# Substitutions in a minibinder against RNA polymerase subunit 8B

Target, subunit 8B of DNA-directed RNA polymerases II, IV and V from Fabaceae: MSEFLFDDIFKVEEVDPDGKKYDKVSRIVAKSEKCDMYMLLDLHTELYPLNKNERFLMVLSPSLVLNTKDGKVSIQEKFEYIMHGRLYNITQEGSEDENEVEVYASFGGLQMMLRGNSSHCLKFVMDQNMFLLLRKIES

Starting binder, 66 residues: MSKKKKKYLFIFDEDGSVQVINVRTLSPAQIKKILKDENAYVLDPDSDFSGLTEKQFEIVKEVLGI

Predicted structure:
């Protein structure tokens, strides 16, 4: 079992779908490639630009240190943008046949919503403090 | 080990949450602007941490690996 709460590669579908409210922050809409998750994510795009069709790895993890056979390994060096925050809501959506979940986290004033099949969300825990880590994937 | 310190730009908000950007992705002009406009710091393992709250320092320690 992975020590990450979640990880996948996302592709940006839209930037600021409701219009830009702040100069330094954008809301992106992205879809994950393995788990087919839908995400809304606020981030500091003045410092870390993301454009439509760009791909990025996203990791959600309670810690930056992984335990391996060879000892502890830190992962932050492999990423470009990191936020620390808290998961504050998990809701079940849909009918009995559609086990869809929405997961909400806040990184200060910056929000994440992650929506998709509950089978990909099993490690999420209410009130979990966590890191969100991003790295661009070259196409 | 001590040749090239890993530096990160930390931006703290009011609730204790933090945004961290690896400095290698930023220009000096971007860094200077953020340090002026935000509650932000460029930190490495040798920095002075005395101005940080306990919560902030715990996050900084984990990111810097100290």
């Amino acid at each position: 079992m992975s020590e990450f709460l979640f990880d996948d590669i996302f592709k940006v579908e839209e930037v600021d779908p409701d219009g830009k409210k702040y100069d330094k922050v954008s809301r992106i809409v992205a879809k994950s490639e393995k788990c087919d998750m839908y995400m809304l994510l606020d981030l500091h795009t003045e410092l870390y630009p993301l454009n439509k069709n760009e791909r990025f790895l996203m990791v959600l993890s309670p810690s930056l240190v992984l335990n391996t056979k060879d000892g502890k390994v830190s992962i932050q060096e492999k990423f470009e943008y990191i936020m620390h925050g808290r998961l504050y809501n998990i809701t079940q959506e849909g009918s009995e046949d559609e086990n869809e979940v929405e997961v909400y986290a806040s990184f200060g004033g910056l929000q994440m919503m992650l929506r998709g099949n509950s089978s990909h969300c099993l490690k999420f825990v209410m009130d979990q403090n966590m890191f969100l880590l991003l790295r661009k994937i070259e196409s | 080990m001590s040749k090239k310190k890993k530096k990160y730009l930390f931006i703290f908000d009011e609730d204790g949450s933090v945004q961290v950007i690896n400095v290698r992705t930023l220009s000096p002009a971007q860094i200077k602007k953020i340090l002026k406009d935000e509650n932000a710091y460029v930190l490495d393992p040798d920095s002075d941490f005395s101005g940080l709250t306990e919560k902030q320092f715990e996050i900084v320690k984990e990111v810097l690996g100290i």

The site centred on target residues Glu80 to His84, whose backbone paired with the binder's second strand. On one side, the binder's first helix met target Lys24, Glu46 and Leu47; on the other, its second helix reached target Leu64 and Phe131. All structures were predicted, and each effect came from comparing computed interfaces rather than from measurement.

Each variant was made from the incumbent, the best binder so far.

## 1. Gln19Ile

Gln19Ile raised predicted affinity and was carried forward. In the second strand, glutamine had rested against target Met83 and Leu110; isoleucine kept both and added His44 and Tyr81. A branched hydrocarbon probably suited this largely nonpolar patch better than an amide.

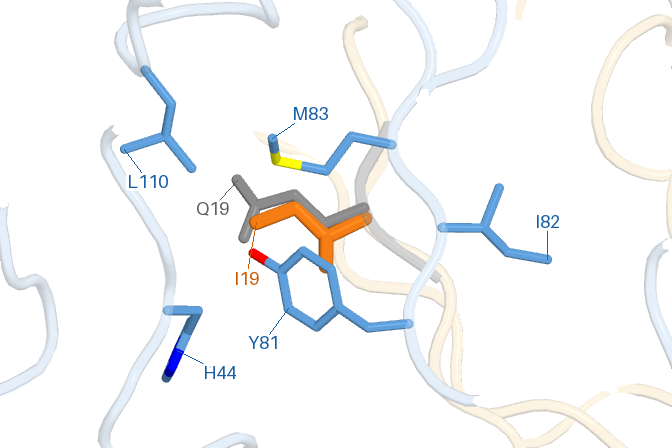
Gln19Ile near target His44, Tyr81, Met83 and Leu110, with the old side chain gray, the new one orange and target residues blue. Dashes in these pictures mark polar contacts in a single prediction; the text follows the consensus of the predictions, so the two can differ.

## 2. Ile59Asn

Predicted affinity fell with Ile59Asn, which was discarded. This second-helix position exchanged packing against target His84 and Phe131 for a hydrogen bond to His84, while binder Glu62 lost its bond to target Ser63. The polar contact apparently could not replace the nonpolar ones.

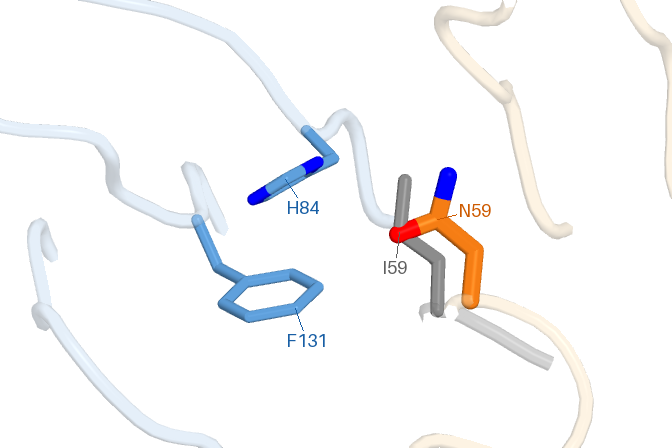
Ile59Asn beside target His84 and Phe131.

## 3. Val20Ile

With Val20Ile, predicted affinity rose, giving a new incumbent. Both residues paired with the backbone of target Ile82 and packed against it. The unchanged contacts left the gain unexplained, although the extra carbon may have improved the fit.

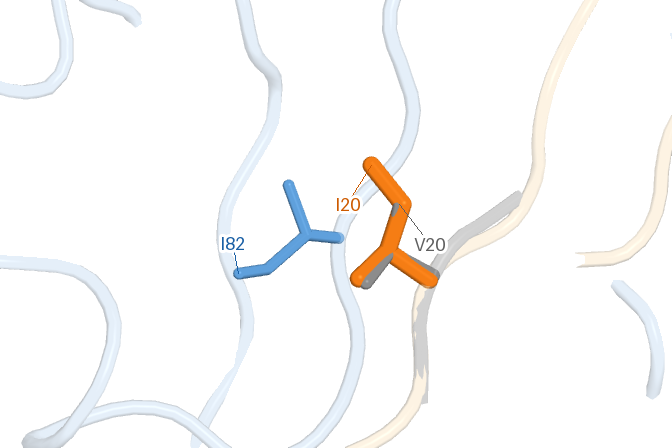
Val20Ile beside target Ile82.

## 4. Glu38Tyr

Glu38Tyr brought a rise in predicted affinity and was retained. The loop glutamate had formed a salt bridge with target Lys24. Tyrosine instead lay against Lys24 and His44 and hydrogen-bonded to Glu46, suggesting that a neutral ring with a hydroxyl better suited this target patch of mixed charge.

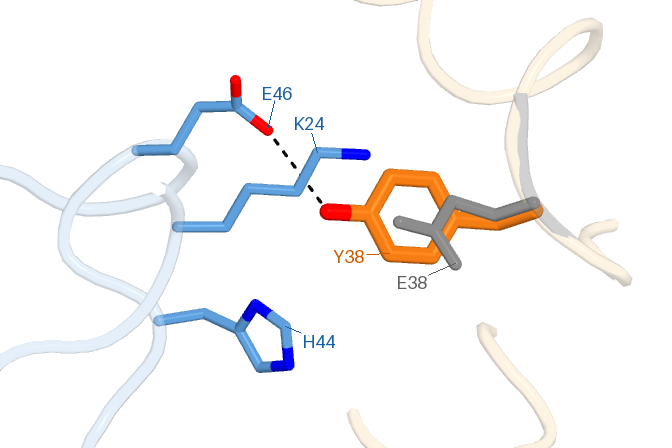
Glu38Tyr among target Lys24, His44 and Glu46.

## 5. Lys6Met/Ile21Trp/Tyr38Pro

Lys6Met/Ile21Trp/Tyr38Pro sharply lowered predicted affinity and was dropped. Methionine preserved contact with target Glu77, and tryptophan added target His44 to Leu47 and Tyr81, but proline lost all of the tyrosine's interactions. That loss or crowding by tryptophan could have contributed; neither was isolated.

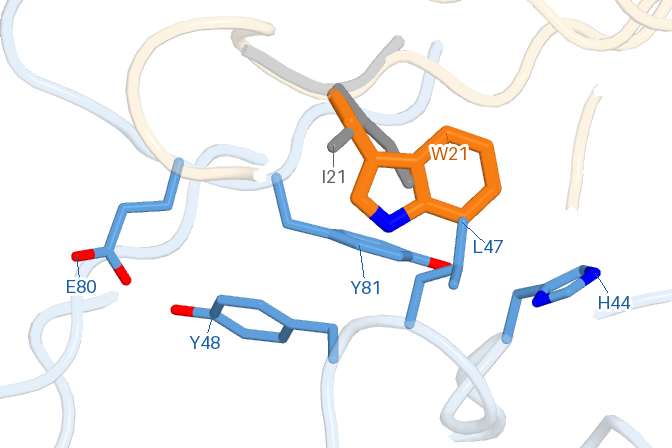
Ile21Trp near target His44, Leu47 and Tyr81.

## 6. Asn22Arg

Predicted affinity fell with Asn22Arg, so the incumbent stood. At this second-strand position, arginine kept the backbone pairing with target Glu80 and bonded to the Glu77 backbone, but no longer packed against Glu80. The long side chain may have fitted less closely.

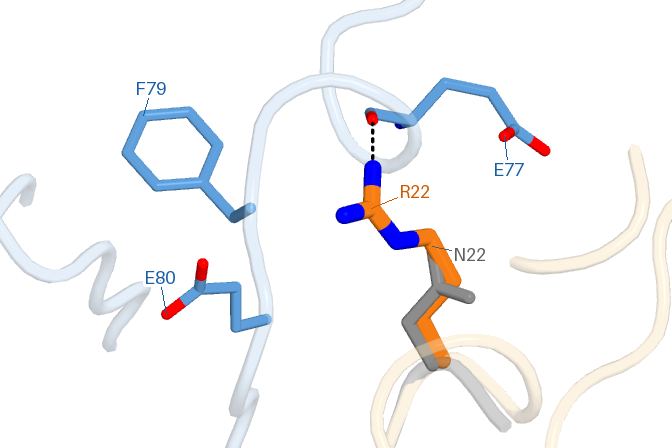
Asn22Arg near target Glu77, Phe79 and Glu80.

## 7. Ile19Met

Ile19Met caused a large fall in predicted affinity and was rejected. Methionine still met target His44 and Tyr81 but traded Met83 for Leu47. Hydrophobicity alone thus seemed insufficient, and isoleucine's compact, branched shape probably mattered.

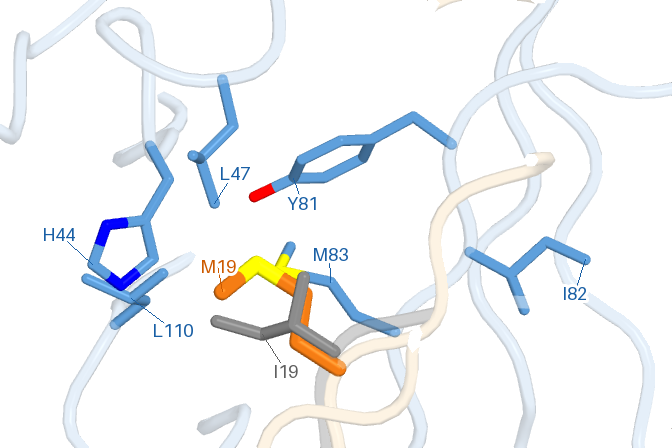
Ile19Met among target His44, Leu47, Tyr81 and Met83.

## 8. Lys33Arg/Ile59Thr/Glu62Asp

With Lys33Arg/Ile59Thr/Glu62Asp, predicted affinity fell and the incumbent remained. Arginine turned a marginal first-helix contact with target Glu46 into a salt bridge, but threonine only grazed target His84 and Phe131. The shorter aspartate lost target Ser63, Leu64 and Phe131, and binder Tyr38 left target Lys24. Together, the losses presumably outweighed the new bridge.

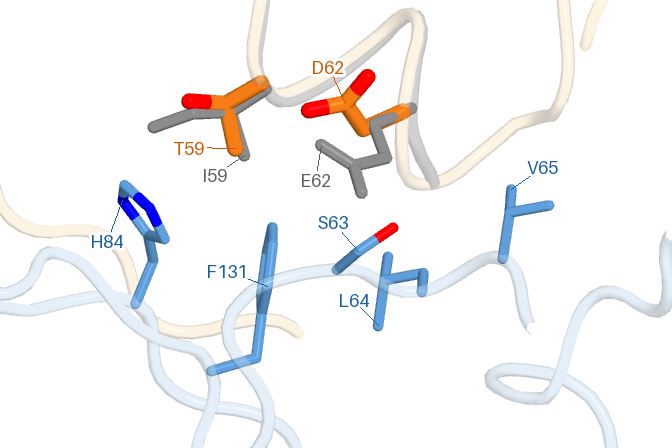
Glu62Asp and Ile59Thr near target Ser63, Leu64, His84 and Phe131.

## 9. Val18Met

Val18Met left predicted affinity essentially unchanged and was not adopted. Valine's backbone hydrogen bond with target His84 gave way to glancing contacts with Ile82, Met83 and His84, suggesting that this part of the strand pairing was dispensable.

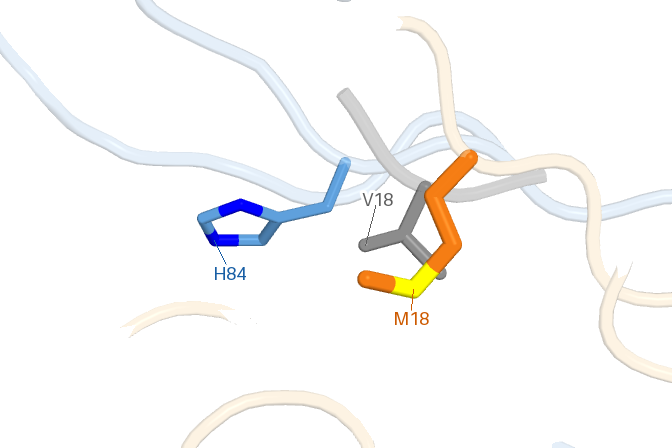
Val18Met beside target His84.

## 10. Ser2Asn/Lys3Arg/Ile11Val

Ser2Asn/Lys3Arg/Ile11Val raised predicted affinity and became the incumbent. Binder positions 2 and 3 made no persistent target contact before or after, and position 11, in the first strand, stayed against target Leu47. Binder Ile19 now also reached Leu47, a possible benefit that could not be assigned to any one substitution.

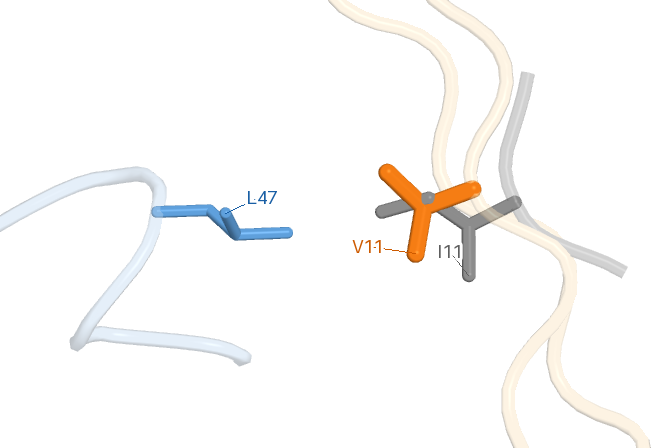
Ile11Val beside target Leu47.

## 11. Ile19Asp/Asn22Phe/Val63Thr

Predicted affinity fell steeply with Ile19Asp/Asn22Phe/Val63Thr, and the variant was discarded. Aspartate gave up isoleucine's packing, phenylalanine lost the hydrogen bonds to target Glu77 and Glu80, and threonine, in the second helix, lost target Leu64. Binder Asp15 also separated from target Gly109. A charge facing the nonpolar patch was plausibly costly, though not tested alone.

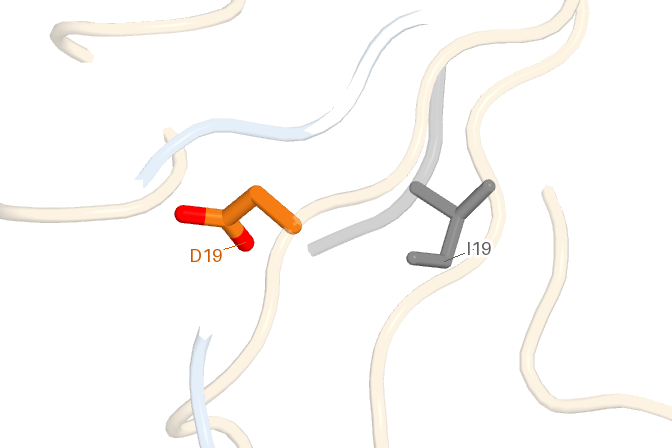
Ile19Asp, with the previous binder superimposed on the new pose.

## 12. Ile19Ser/Tyr38Glu/Val63Leu

Ile19Ser/Tyr38Glu/Val63Leu greatly lowered predicted affinity and was not kept. Serine hydrogen-bonded to target Tyr81 but lost Leu47 and Met83. Glutamate restored the salt bridge with target Lys24 while sitting near the like-charged Glu46. Leucine's added packing against target Gln76 and Ile82 apparently did not compensate.

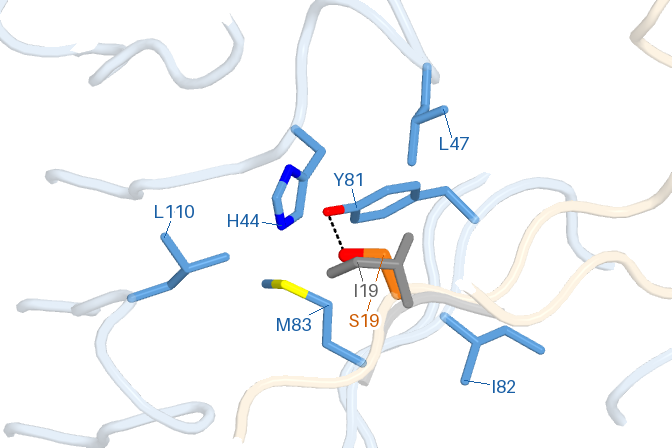
Ile19Ser among target His44, Leu47, Tyr81 and Met83.

## 13. Asp13Tyr/Val18Ala

After Asp13Tyr/Val18Ala, predicted affinity fell far below that of the incumbent, which was retained. In the first strand, tyrosine replaced a hydrogen bond to target His44 with packing against Gly108; alanine regained backbone pairing with target His84. Binder Asp15 lost target Gly109 while binder Ser17 gained target Phe107 and Gly108, possibly an unfavorable rearrangement of the binder's turn.

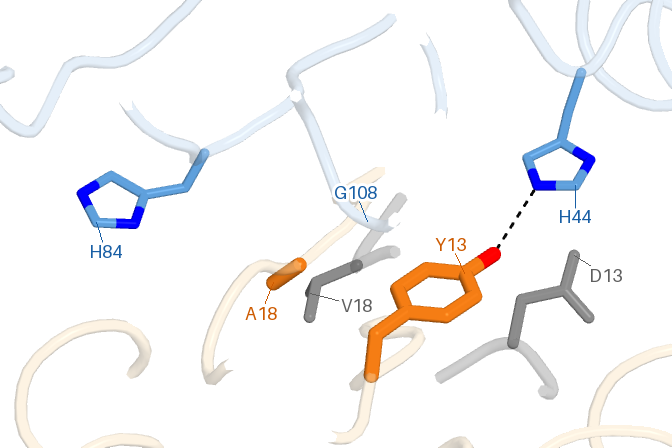
Val18Ala and Asp13Tyr near target His44, His84 and Gly108.

## 14. Asn22Trp

Asn22Trp lowered predicted affinity and was set aside. Tryptophan preserved pairing and packing with target Glu80 but lost the bond that asparagine now made to the Glu77 backbone. Because arginine had made such a bond and also fared worse, bulk seemed the likelier shared cause.

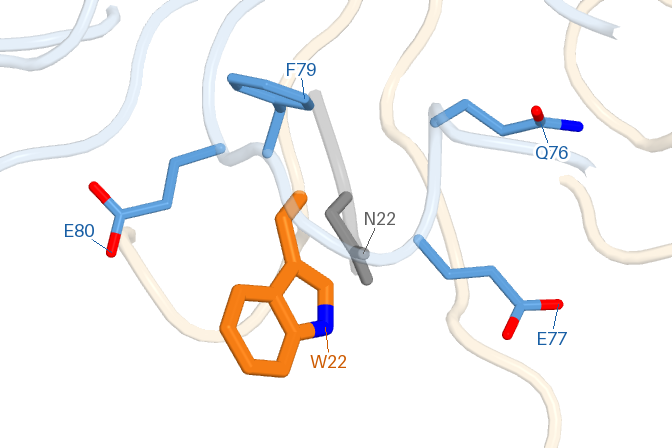
Asn22Trp near target Glu77, Phe79 and Glu80.

## 15. Asn22Pro/Ile59Val

Predicted affinity rose with Asn22Pro/Ile59Val, and both were carried forward. Proline, which lacks a backbone NH, gave up asparagine's hydrogen bonds and nestled against target Phe79 and Glu80; valine stayed against target His84. Binder Tyr8 and Arg24 engaged target Glu77, the latter through a salt bridge. These gains may have outweighed contacts lost by binder Ile21 and Glu62, but neither substitution was isolated.

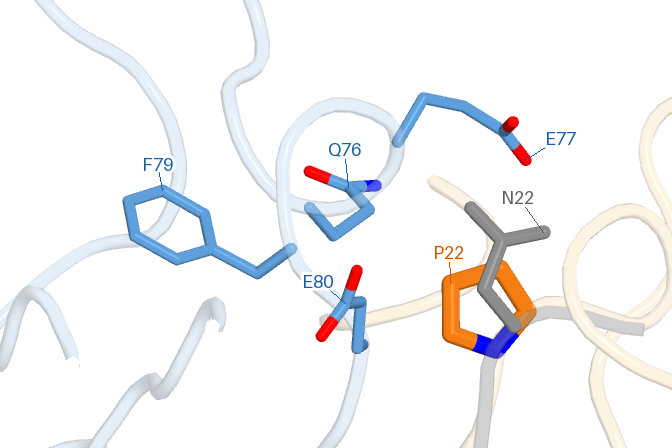
Asn22Pro near target Glu77, Phe79 and Glu80.

## 16. Ser17His

Ser17His produced a steep fall in predicted affinity and was rejected. Serine, in the second strand, had rested on target Leu110. Histidine contacted target Gly108 through Leu110, adding hydrogen bonds, but binder Asp13 lost target His44 and binder Asp15 lost target Gly109. The ring probably displaced the neighboring turn.

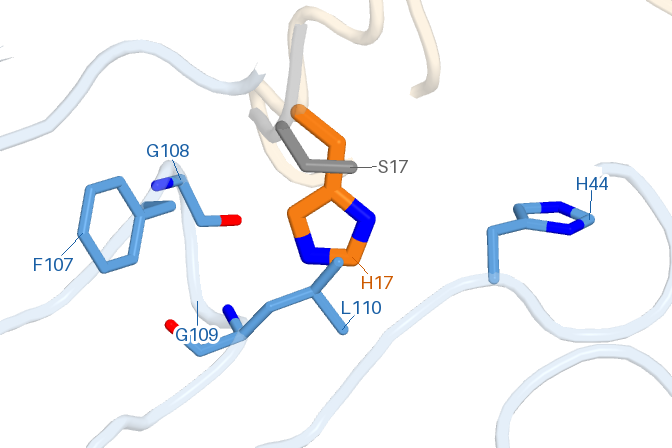
Ser17His near target His44, Gly108, Gly109 and Leu110.

## Final design and target preferences

The best design was variant 15, whose predicted affinity stood far above the starting binder's and whose interface was modelled with confidence. It carried Ser2Asn/Lys3Arg/Ile11Val/Gln19Ile/Val20Ile/Asn22Pro/Glu38Tyr/Ile59Val.

Final sequence: MNRKKKKYLFVFDEDGSVIIIPVRTLSPAQIKKILKDYNAYVLDPDSDFSGLTEKQFEVVKEVLGI

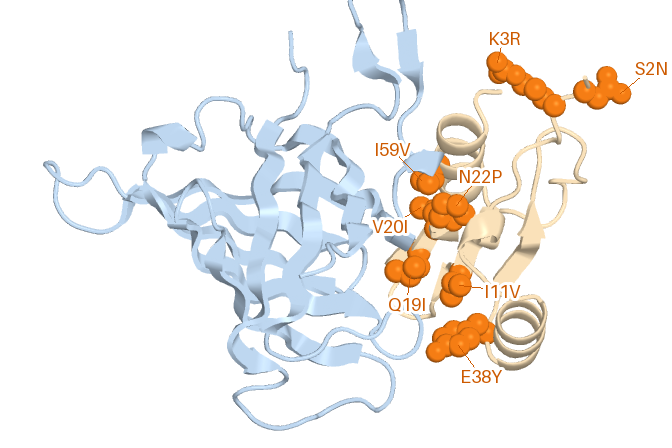
The final complex, with the target pale blue, the binder pale orange and substituted side chains as orange spheres.

The predictions favored branched hydrophobic residues on the binder's pairing strand: Ile19 against target His44, Leu47, Tyr81 and Met83, and Ile20 against target Ile82. Around this core they preferred tyrosine at binder position 38, beside target Lys24 and Glu46, and a nonpolar residue at 59, against target His84. Proline at binder position 22 was favored together with Val59. Binder Asp13, Asp15 and the small Ser17 appeared worth preserving opposite target His44, Gly109 and Leu110.

The predictions disfavored methionine or polar residues at binder position 19, bulky residues at 22, histidine at 17 and polar residues at 59, though some of this evidence came from combined substitutions. New hydrogen bonds or salt bridges generally did not raise predicted affinity when existing packing was lost in exchange.